The target is a glyoxalase family protein from Ligilactobacillus, possibly a single domain of it.

Target sequence: MRIEYVSLFVQDIQRSEMFYQKYFRAKEDWISTDKQSCLLKFSDDVRLELLKNAEPDPQRCARFAISVGGPEMIEALARAIENDGYECSQHLEKTKDGRYRAIVLDPDKNELELVEEN

Starting nanobody, numbered sequentially like the target: QVQLQESGGGLVQPGGSLRLSCAASGSIFSLLESGWYRQVPGKERELVATISSAGRTFFADSARGRFTISRGNAKNTVYLQMNNLKPEDTAVYYCWSLFTGDEFILTWGQGTQVTVSS

Modelled complex:
Amino acid sequence: MRIEYVSLFVQDIQRSEMFYQKYFRAKEDWISTDKQSCLLKFSDDVRLELLKNAEPDPQRCARFAISVGGPEMIEALARAIENDGYECSQHLEKTKDGRYRAIVLDPDKNELELVEEN
Amino acid sequence: QVQLQESGGGLVQPGGSLRLSCAASGSIFSLLESGWYRQVPGKERELVATISSAGRTFFADSARGRFTISRGNAKNTVYLQMNNLKPEDTAVYYCWSLFTGDEFILTWGQGTQVTVSS
């Protein structure tokens, strides 16, 4: 068994697609004919589904981790995202297990942990 | 291959100014973010300043108000203007750039020594 994809509810499919394409190099794998859902593909065929929600619930923010590279890559990417007007809720720090991470928010306030690549 | 070359380091008295330059050469890539780190021997490297491709900036608390970061007209050179230098600013200064293309490429310069002493 494996996770096939994770789904996020978003206010604006295009806005979220552009965000994940620009900062995480996600590629559009598929989009529905009514454009209410979109499937993005990351490297190694990991997929993220975007579902348009007419009434998004800000209390239902998701959190997930993306491997982006070493600590310097994590910091550089988090700064690029923050400099473009998005929120960085946690700058680069070493966690209890000795690994580096940062946390940024996507356009819908979903939390993205930027973690080391192995 | 993109290479970064720092220049402008040297010896300066407390209260003095230096302008560091970081020139990119080699293959053309889309630039996402650039910045400066510094490192004192035996200590962890410290982020100093960043600049996005759109010109938005960030400064560490130790640099804010004294340093400015800018990009040259051709956008292949990044400058760090350092004013009111203090002995605590003594370090090796490294420029870096995050490029985007088929993949993210984080590139570093070789470093330039800045020494602030009387």

All structures and binding effects described here are computational predictions, and none comes from experimental measurement.

## Design 1: E103 and F104

The first design makes the swaps E103→Y and F104→W in the binder's CDR3. E103 only grazes target R25, while F104 lies against target Y23, R25, M73 and L77. The variant scores below the starting sequence, which remains the reference, the best design so far. No reliable binding pose emerges. Tryptophan may be too large for the site, but the tyrosine could also be responsible.

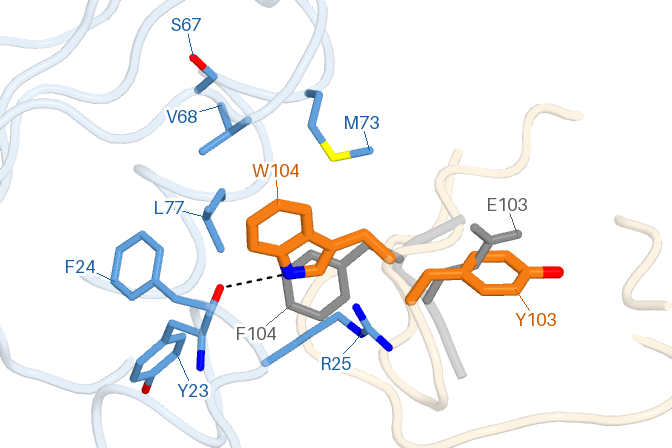
F104→W and E103→Y near target Y23, R25, M73 and L77, with old side chains in gray, new ones in orange and target residues in blue. The close-ups each come from a single predicted structure, whose polar contacts are dashed; the text goes by what most predictions agree on, which may be fewer bonds.

## Design 2: G101

G101→S alters a CDR3 residue whose backbone hydrogen-bonds to target R25. Predicted affinity is essentially unchanged, and the swap is not kept. Serine preserves the bond, which needs no particular side chain. Binder T100 gains a hydrogen bond to R25 as binder D102 loses one, perhaps an even exchange.

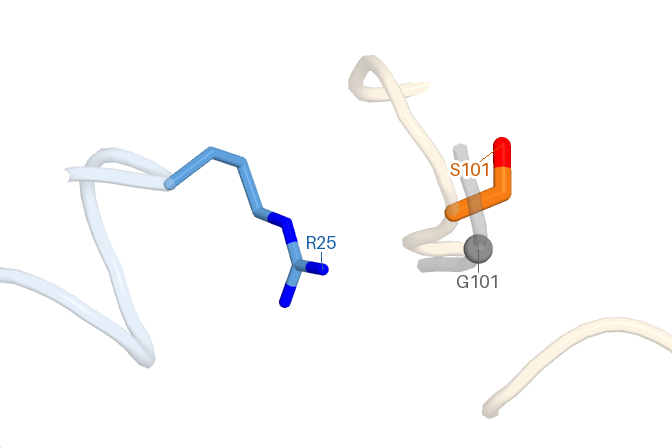
G101→S beside target R25.

## Design 3: E33

In CDR1, E33 rests on target A80 and hydrogen-bonds to target N83. With E33→Q, computed binding goes down, so glutamate stays. Glutamine touches target R79 and A80 and bonds to the A80 backbone, but the bond to N83 disappears, as does binder F58's contact with R79. Removing the charge while keeping a polar tip seems to offer no advantage.

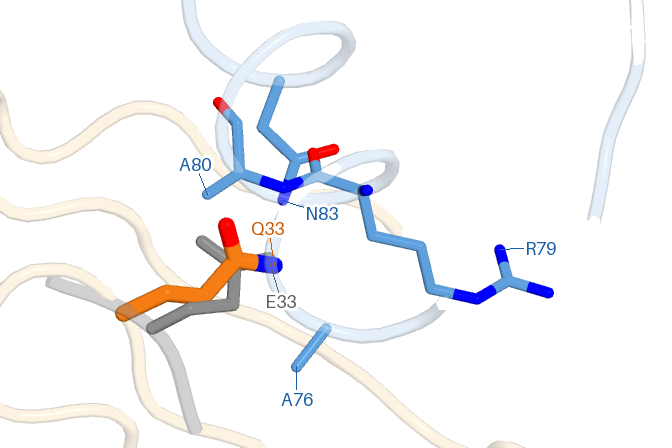
E33→Q among target A76, R79, A80 and N83.

## Design 4: R56 and L98

This design combines R56→N in CDR2 with L98→F in CDR3. R56 contacts target N83 and forms a salt bridge with target D84; L98 sits on target M73, A76 and L77. The pair is predicted to bind more tightly and becomes the reference.

N56 hydrogen-bonds to D84 and the N83 backbone, while F98 covers the same helical patch as leucine. Binder S52 and S53 gain hydrogen bonds to target D84 and K22 respectively, and binder F104 reaches target V68, although binder Y37, F58 and W96 lose contacts. Fuller hydrophobic packing and a closer-fitting CDR2 are both plausible causes, and neither swap can be credited alone.

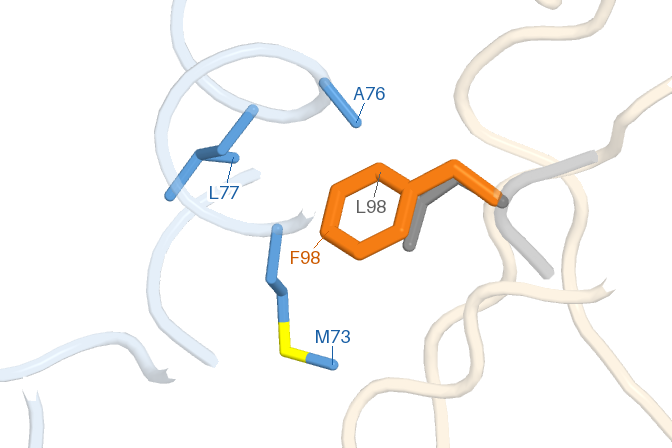
L98→F against target M73, A76 and L77.

## Design 5: F98

F98→W enlarges the ring that covers target M73, A76 and L77. Predicted affinity is far lower, and phenylalanine is retained. The model finds no dependable pose. Since this is the only swap, the likely explanation is that the patch cannot accommodate the bulkier indole.

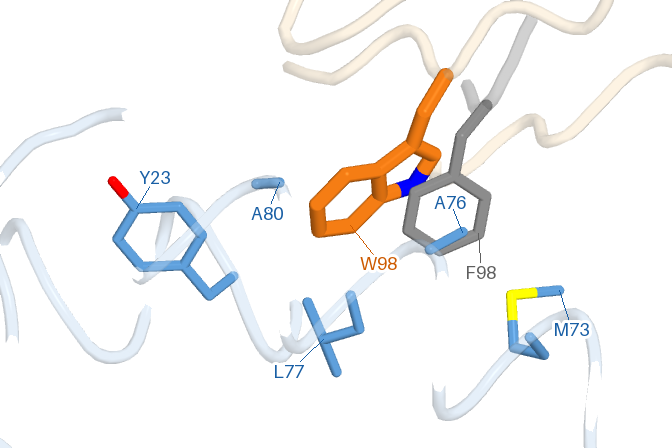
F98→W near target Y23, M73, A76, L77 and A80.

## Design 6: S53 and L106

S53→A removes a CDR2 hydroxyl bonded to target K22, and L106→V shortens a CDR3 side chain lying on target E72 and M73. The design is far inferior by the score and is dropped. Its placement on the target is uncertain. Losing the hydrogen bond, the hydrophobic reach or both could account for this.

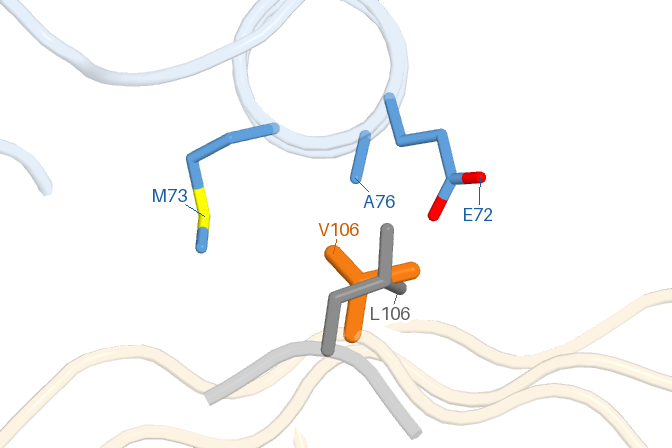
L106→V beside target E72, M73 and A76.

## Design 7: A54 and G55

A54→N and G55→N change neighbors in CDR2. A54 brushes target D84, and G55 has no stable contact. Computed binding goes up, and both swaps enter the reference. N54 lies against D84 and hydrogen-bonds to it and to target K22. An amide can donate to a carboxylate and accept from a lysine, which suggests why it suits this spot. N55 remains off the target, so its contribution is unclear.

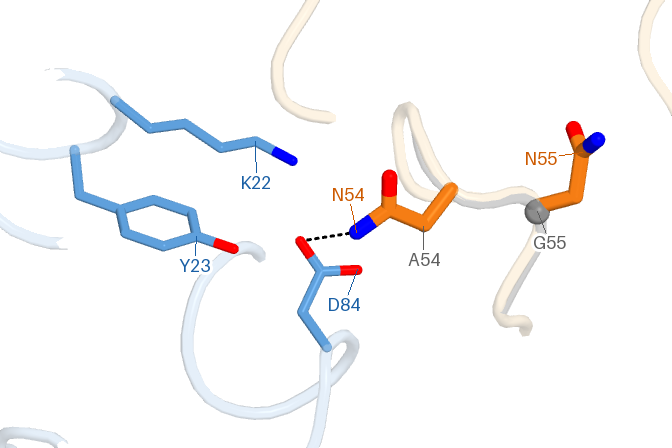
A54→N and G55→N near target K22, Y23 and D84.

## Design 8: W96 and D102

Two CDR3 swaps follow, W96→F and D102→N. W96 now makes only marginal contact with target A76, and the D102 backbone hydrogen-bonds to target R25. The result scores below the reference and is set aside. F96 merely skims target R79, N102 loses the backbone bond, and binder F104 leaves target M73. New contacts, including a salt bridge from binder E33 to R79, apparently fail to compensate for the loosened CDR3.

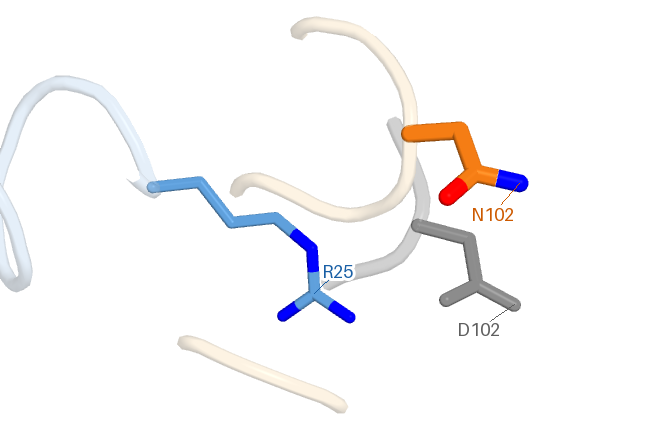
D102→N beside target R25.

## Design 9: I51 and F58

Binder I51 lightly touches target N83, and binder F58 grazes target R79 and N83. After I51→H and F58→E, the nanobody is predicted to bind more weakly, leaving the reference unchanged. Neither new residue holds a contact. Binder L47, T50 and N54 lose interactions with target R79, N83 and D84 respectively, while others form nearby. These peripheral positions may matter by supporting their neighbors.

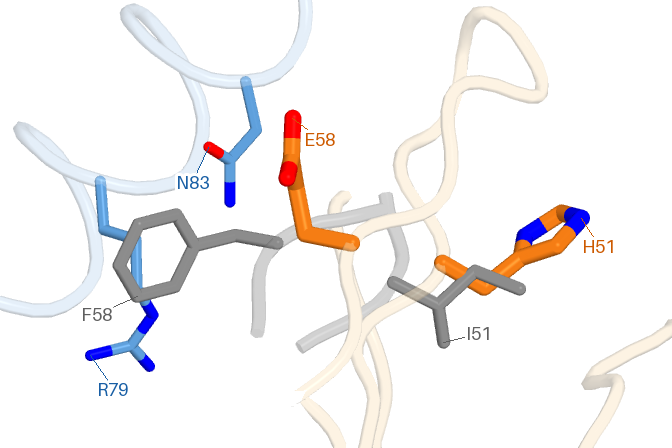
F58→E and I51→H near target R79 and N83.

## Design 10: S52 and F98

S52→R replaces a binder serine that rests on target N83 and bonds to D84, and F98→P replaces the ring on target M73, A76 and L77. Computed binding falls sharply, and neither swap is kept. No trustworthy pose is found. Arginine may crowd the serine's site, while proline gives up the aromatic surface and constrains the backbone.

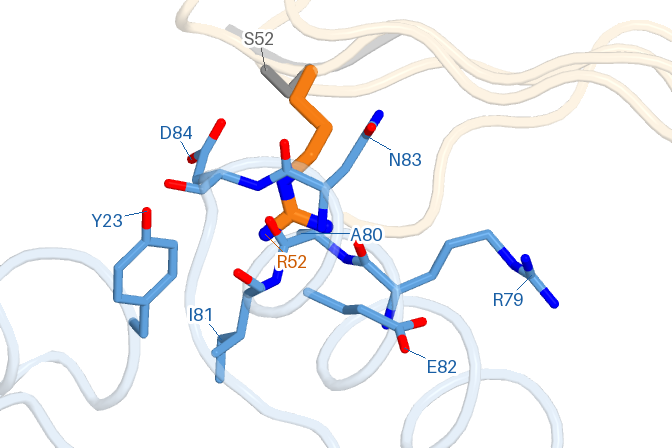
S52→R laid onto the earlier design's pose, near target R79, A80, N83 and D84.

## Design 11: I51 and S53

Here I51→F accompanies S53→N in CDR2. I51 hardly meets target N83, whereas S53 hydrogen-bonds to target K22. The variant scores far below the reference and is discarded. Neither replacement engages the target steadily. Loss of the K22 bond is a plausible cause, although the larger residue at 51 might also distort the loop.

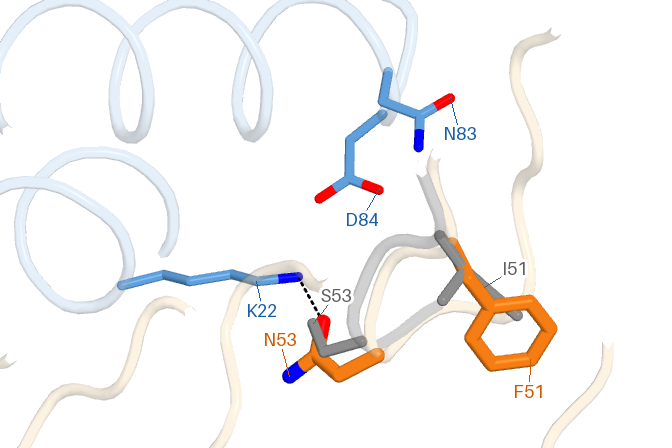
S53→N and I51→F near target K22, N83 and D84.

## Design 12: S52

S52→G strips away the binder side chain that contacts target N83 and hydrogen-bonds to D84. Predicted affinity is much lower, so serine stays. Glycine scarcely reaches N83, and binder N56 also loses its bond to D84. The serine therefore seems both to bind the target and to organize the surrounding loop.

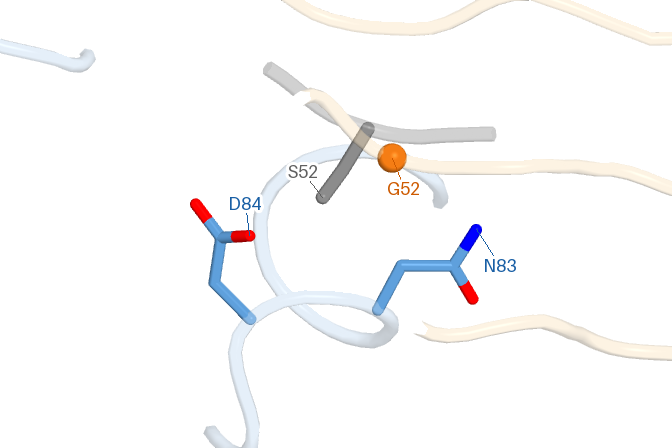
S52→G beside target N83 and D84.

## Design 13: E103

E103→Q neutralizes a CDR3 residue at the fringe of target R25. The design scores about level with the reference, which is retained. Glutamine makes the same glancing contact, suggesting that the negative charge contributes little despite the nearby arginine.

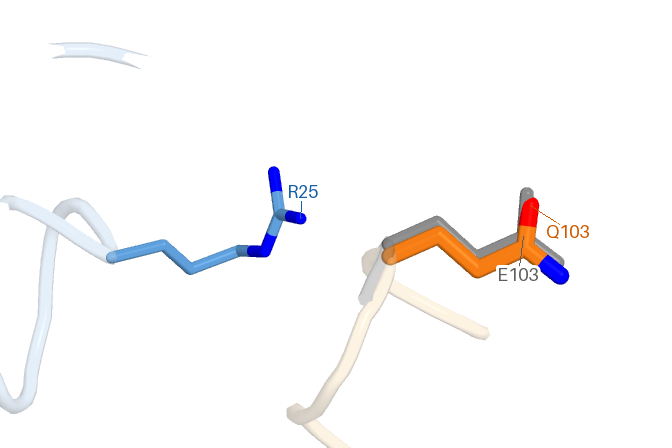
E103→Q beside target R25.

## Design 14: S52

S52→N puts an amide in place of the binder hydroxyl that meets target N83 and D84. This design is inferior by the score and is not carried forward. Asparagine keeps both interactions, and binder E33 and W108 gain packing against target R79 and E72 respectively. The contacts do not explain the decline; serine's smaller size may simply fit better.

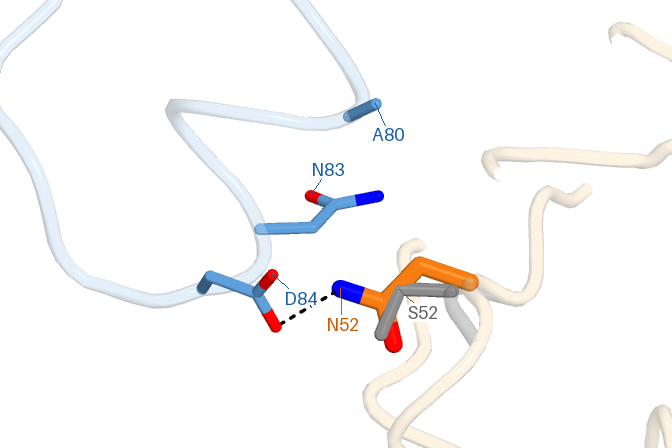
S52→N near target A80, N83 and D84.

## Design 15: N54 and F98

The swaps are N54→E, at the binder residue bridging target K22 and D84, and F98→M, over target M73, A76 and L77. Weaker binding is predicted, and the reference stands. E54 forms a salt bridge with K22 but brings its negative charge close to D84, and binder S53 loses its K22 bond. M98 keeps the ring's partners. Charge repulsion or the loss of a rigid aromatic surface could each be to blame.

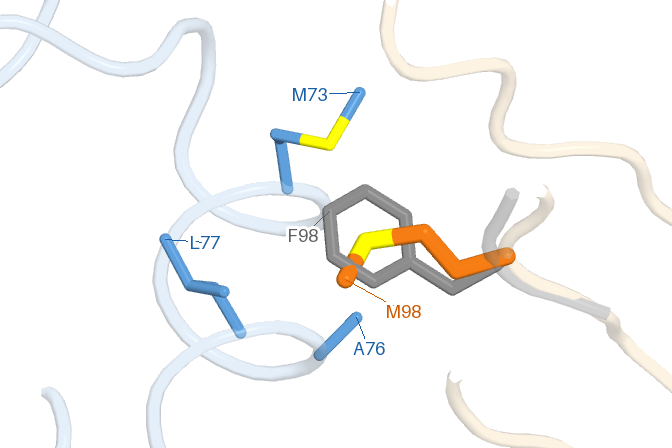
F98→M against target M73, A76 and L77.

## Design 16: F98 and F104

F98→N and F104→L remove both CDR3 phenylalanines. Each touches target M73 and L77, with F98 also covering A76 and F104 reaching R25 and V68. Computed binding drops steeply, and both rings are kept. The complex has no convincing pose, probably because a polar amide and a smaller aliphatic group cover this hydrophobic surface poorly.

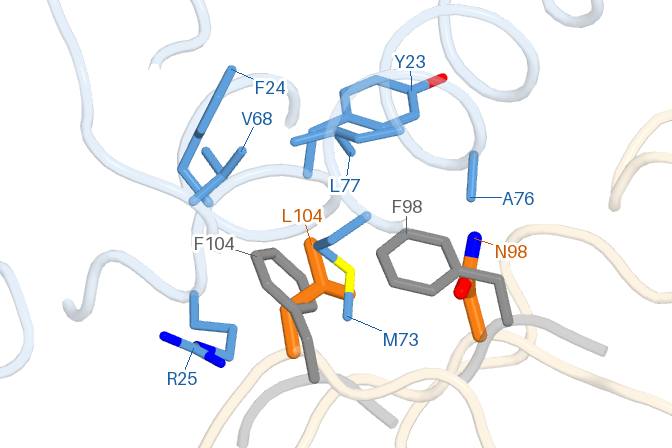
F104→L and F98→N near target R25, V68, M73, A76 and L77.

## Design 17: F98 and E103

F98→Y adds a hydroxyl to the binder ring on target M73, A76 and L77, while E103→G removes a side chain that just reaches target R25. The pair scores far below the reference and is not adopted. Y98 keeps the same partners, but binder D102 loses its bond to R25, and binder F104 shifts from target V68 and M73 toward F24. Either the hydroxyl or glycine's flexibility may unsettle CDR3.

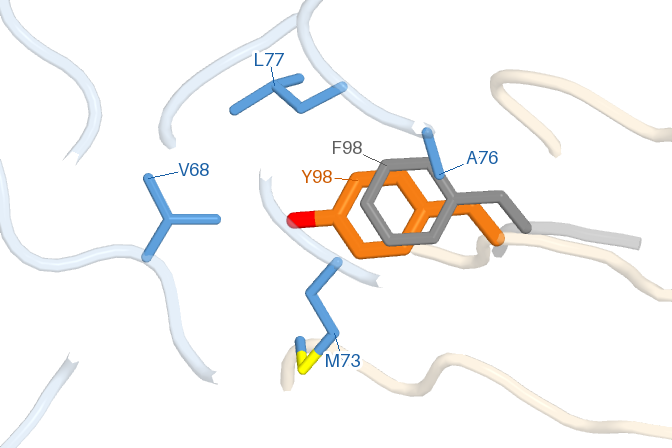
F98→Y near target V68, M73, A76 and L77.

## Design 18: E33

E33→L replaces the CDR1 glutamate that rests on target A80 and bonds to N83. Predicted affinity is higher, making this the new reference. Leucine lies across target R79, A80 and N83, although binder N56 gives up some contact with N83. Glutamine also reached R79 in design 3 without benefit, so the gain probably comes from placing a nonpolar group over A80 and the arginine's aliphatic stem.

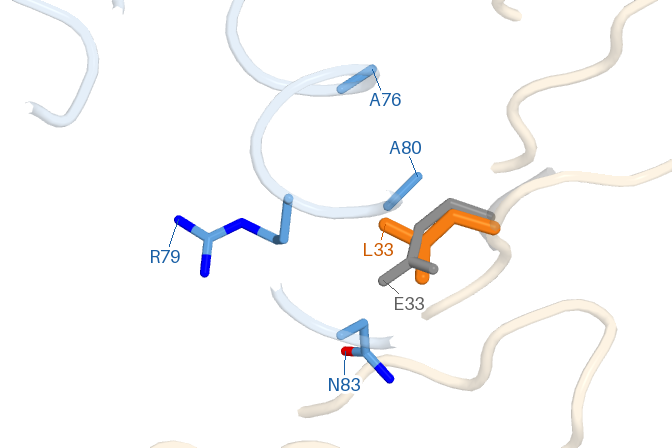
E33→L among target A76, R79, A80 and N83.

## Design 19: N56 and L106

N56→R restores arginine at a CDR2 position bonded to target N83 and D84, and L106→Y enlarges the CDR3 residue on target E72 and M73. The design is predicted to bind much more weakly, and the reference holds. R56 touches D84 without a hydrogen bond or salt bridge, while Y106 extends to target A76. Binder L47 leaves target R79, and binder W108 loses its bond to E72. The added bulk at either position may displace these framework contacts.

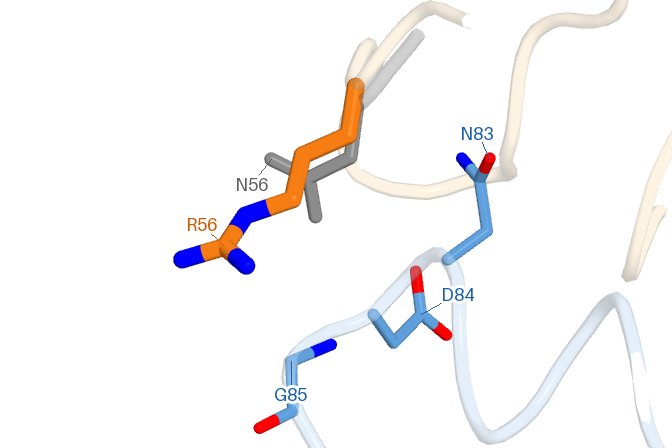
N56→R near target N83, D84 and G85.

## What the predictions favor

The best design overall is design 18, which carries E33→L, A54→N, G55→N, R56→N and L98→F. It scores far above the starting nanobody, and its interface is modelled with confidence.

Final sequence: QVQLQESGGGLVQPGGSLRLSCAASGSIFSLLLSGWYRQVPGKERELVATISSNNNTFFADSARGRFTISRGNAKNTVYLQMNNLKPEDTAVYYCWSFFTGDEFILTWGQGTQVTVSS

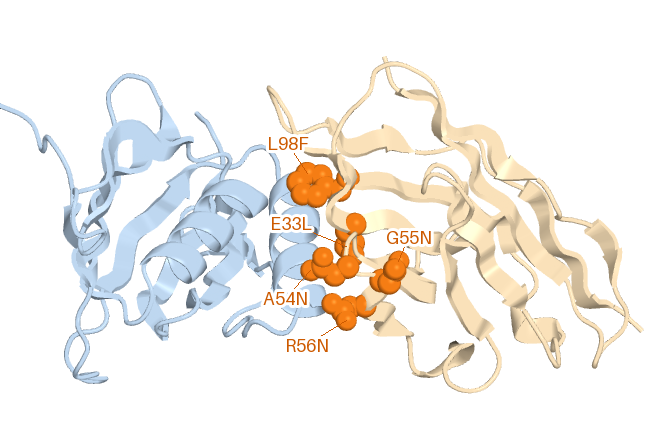
The final complex, with the target in pale blue, the binder in pale orange and side chains that differ from the start as orange spheres.

The predictions favor hydrophobic side chains of closely matched size over the target's helical surface. Binder F98 and F104 cover target M73 and L77, binder L106 lies on target E72 and M73, and binder L33 spans target R79, A80 and N83. Leucine at 33 is supported by a single swap, as is the preference for phenylalanine over tryptophan at 98. The evidence for 104 and 106 comes only from paired swaps.

Around target K22, N83 and D84, the favored binder residues are small, neutral hydrogen-bonding ones: T50, S52, S53, N54 and N56. Serine at 52 has the most direct support. Target R25 is held largely through the CDR3 backbone, and conservative swaps at binder positions 101 and 103 make little difference.

The predictions argue against enlarging the binder's hydrophobic residues beyond these sizes, removing the CDR2 hydroxyls or placing a negative charge beside target D84, though several of these cautions rest on paired swaps. An added salt bridge is no guarantee of higher predicted affinity when the surrounding packing and hydrogen bonds are disturbed.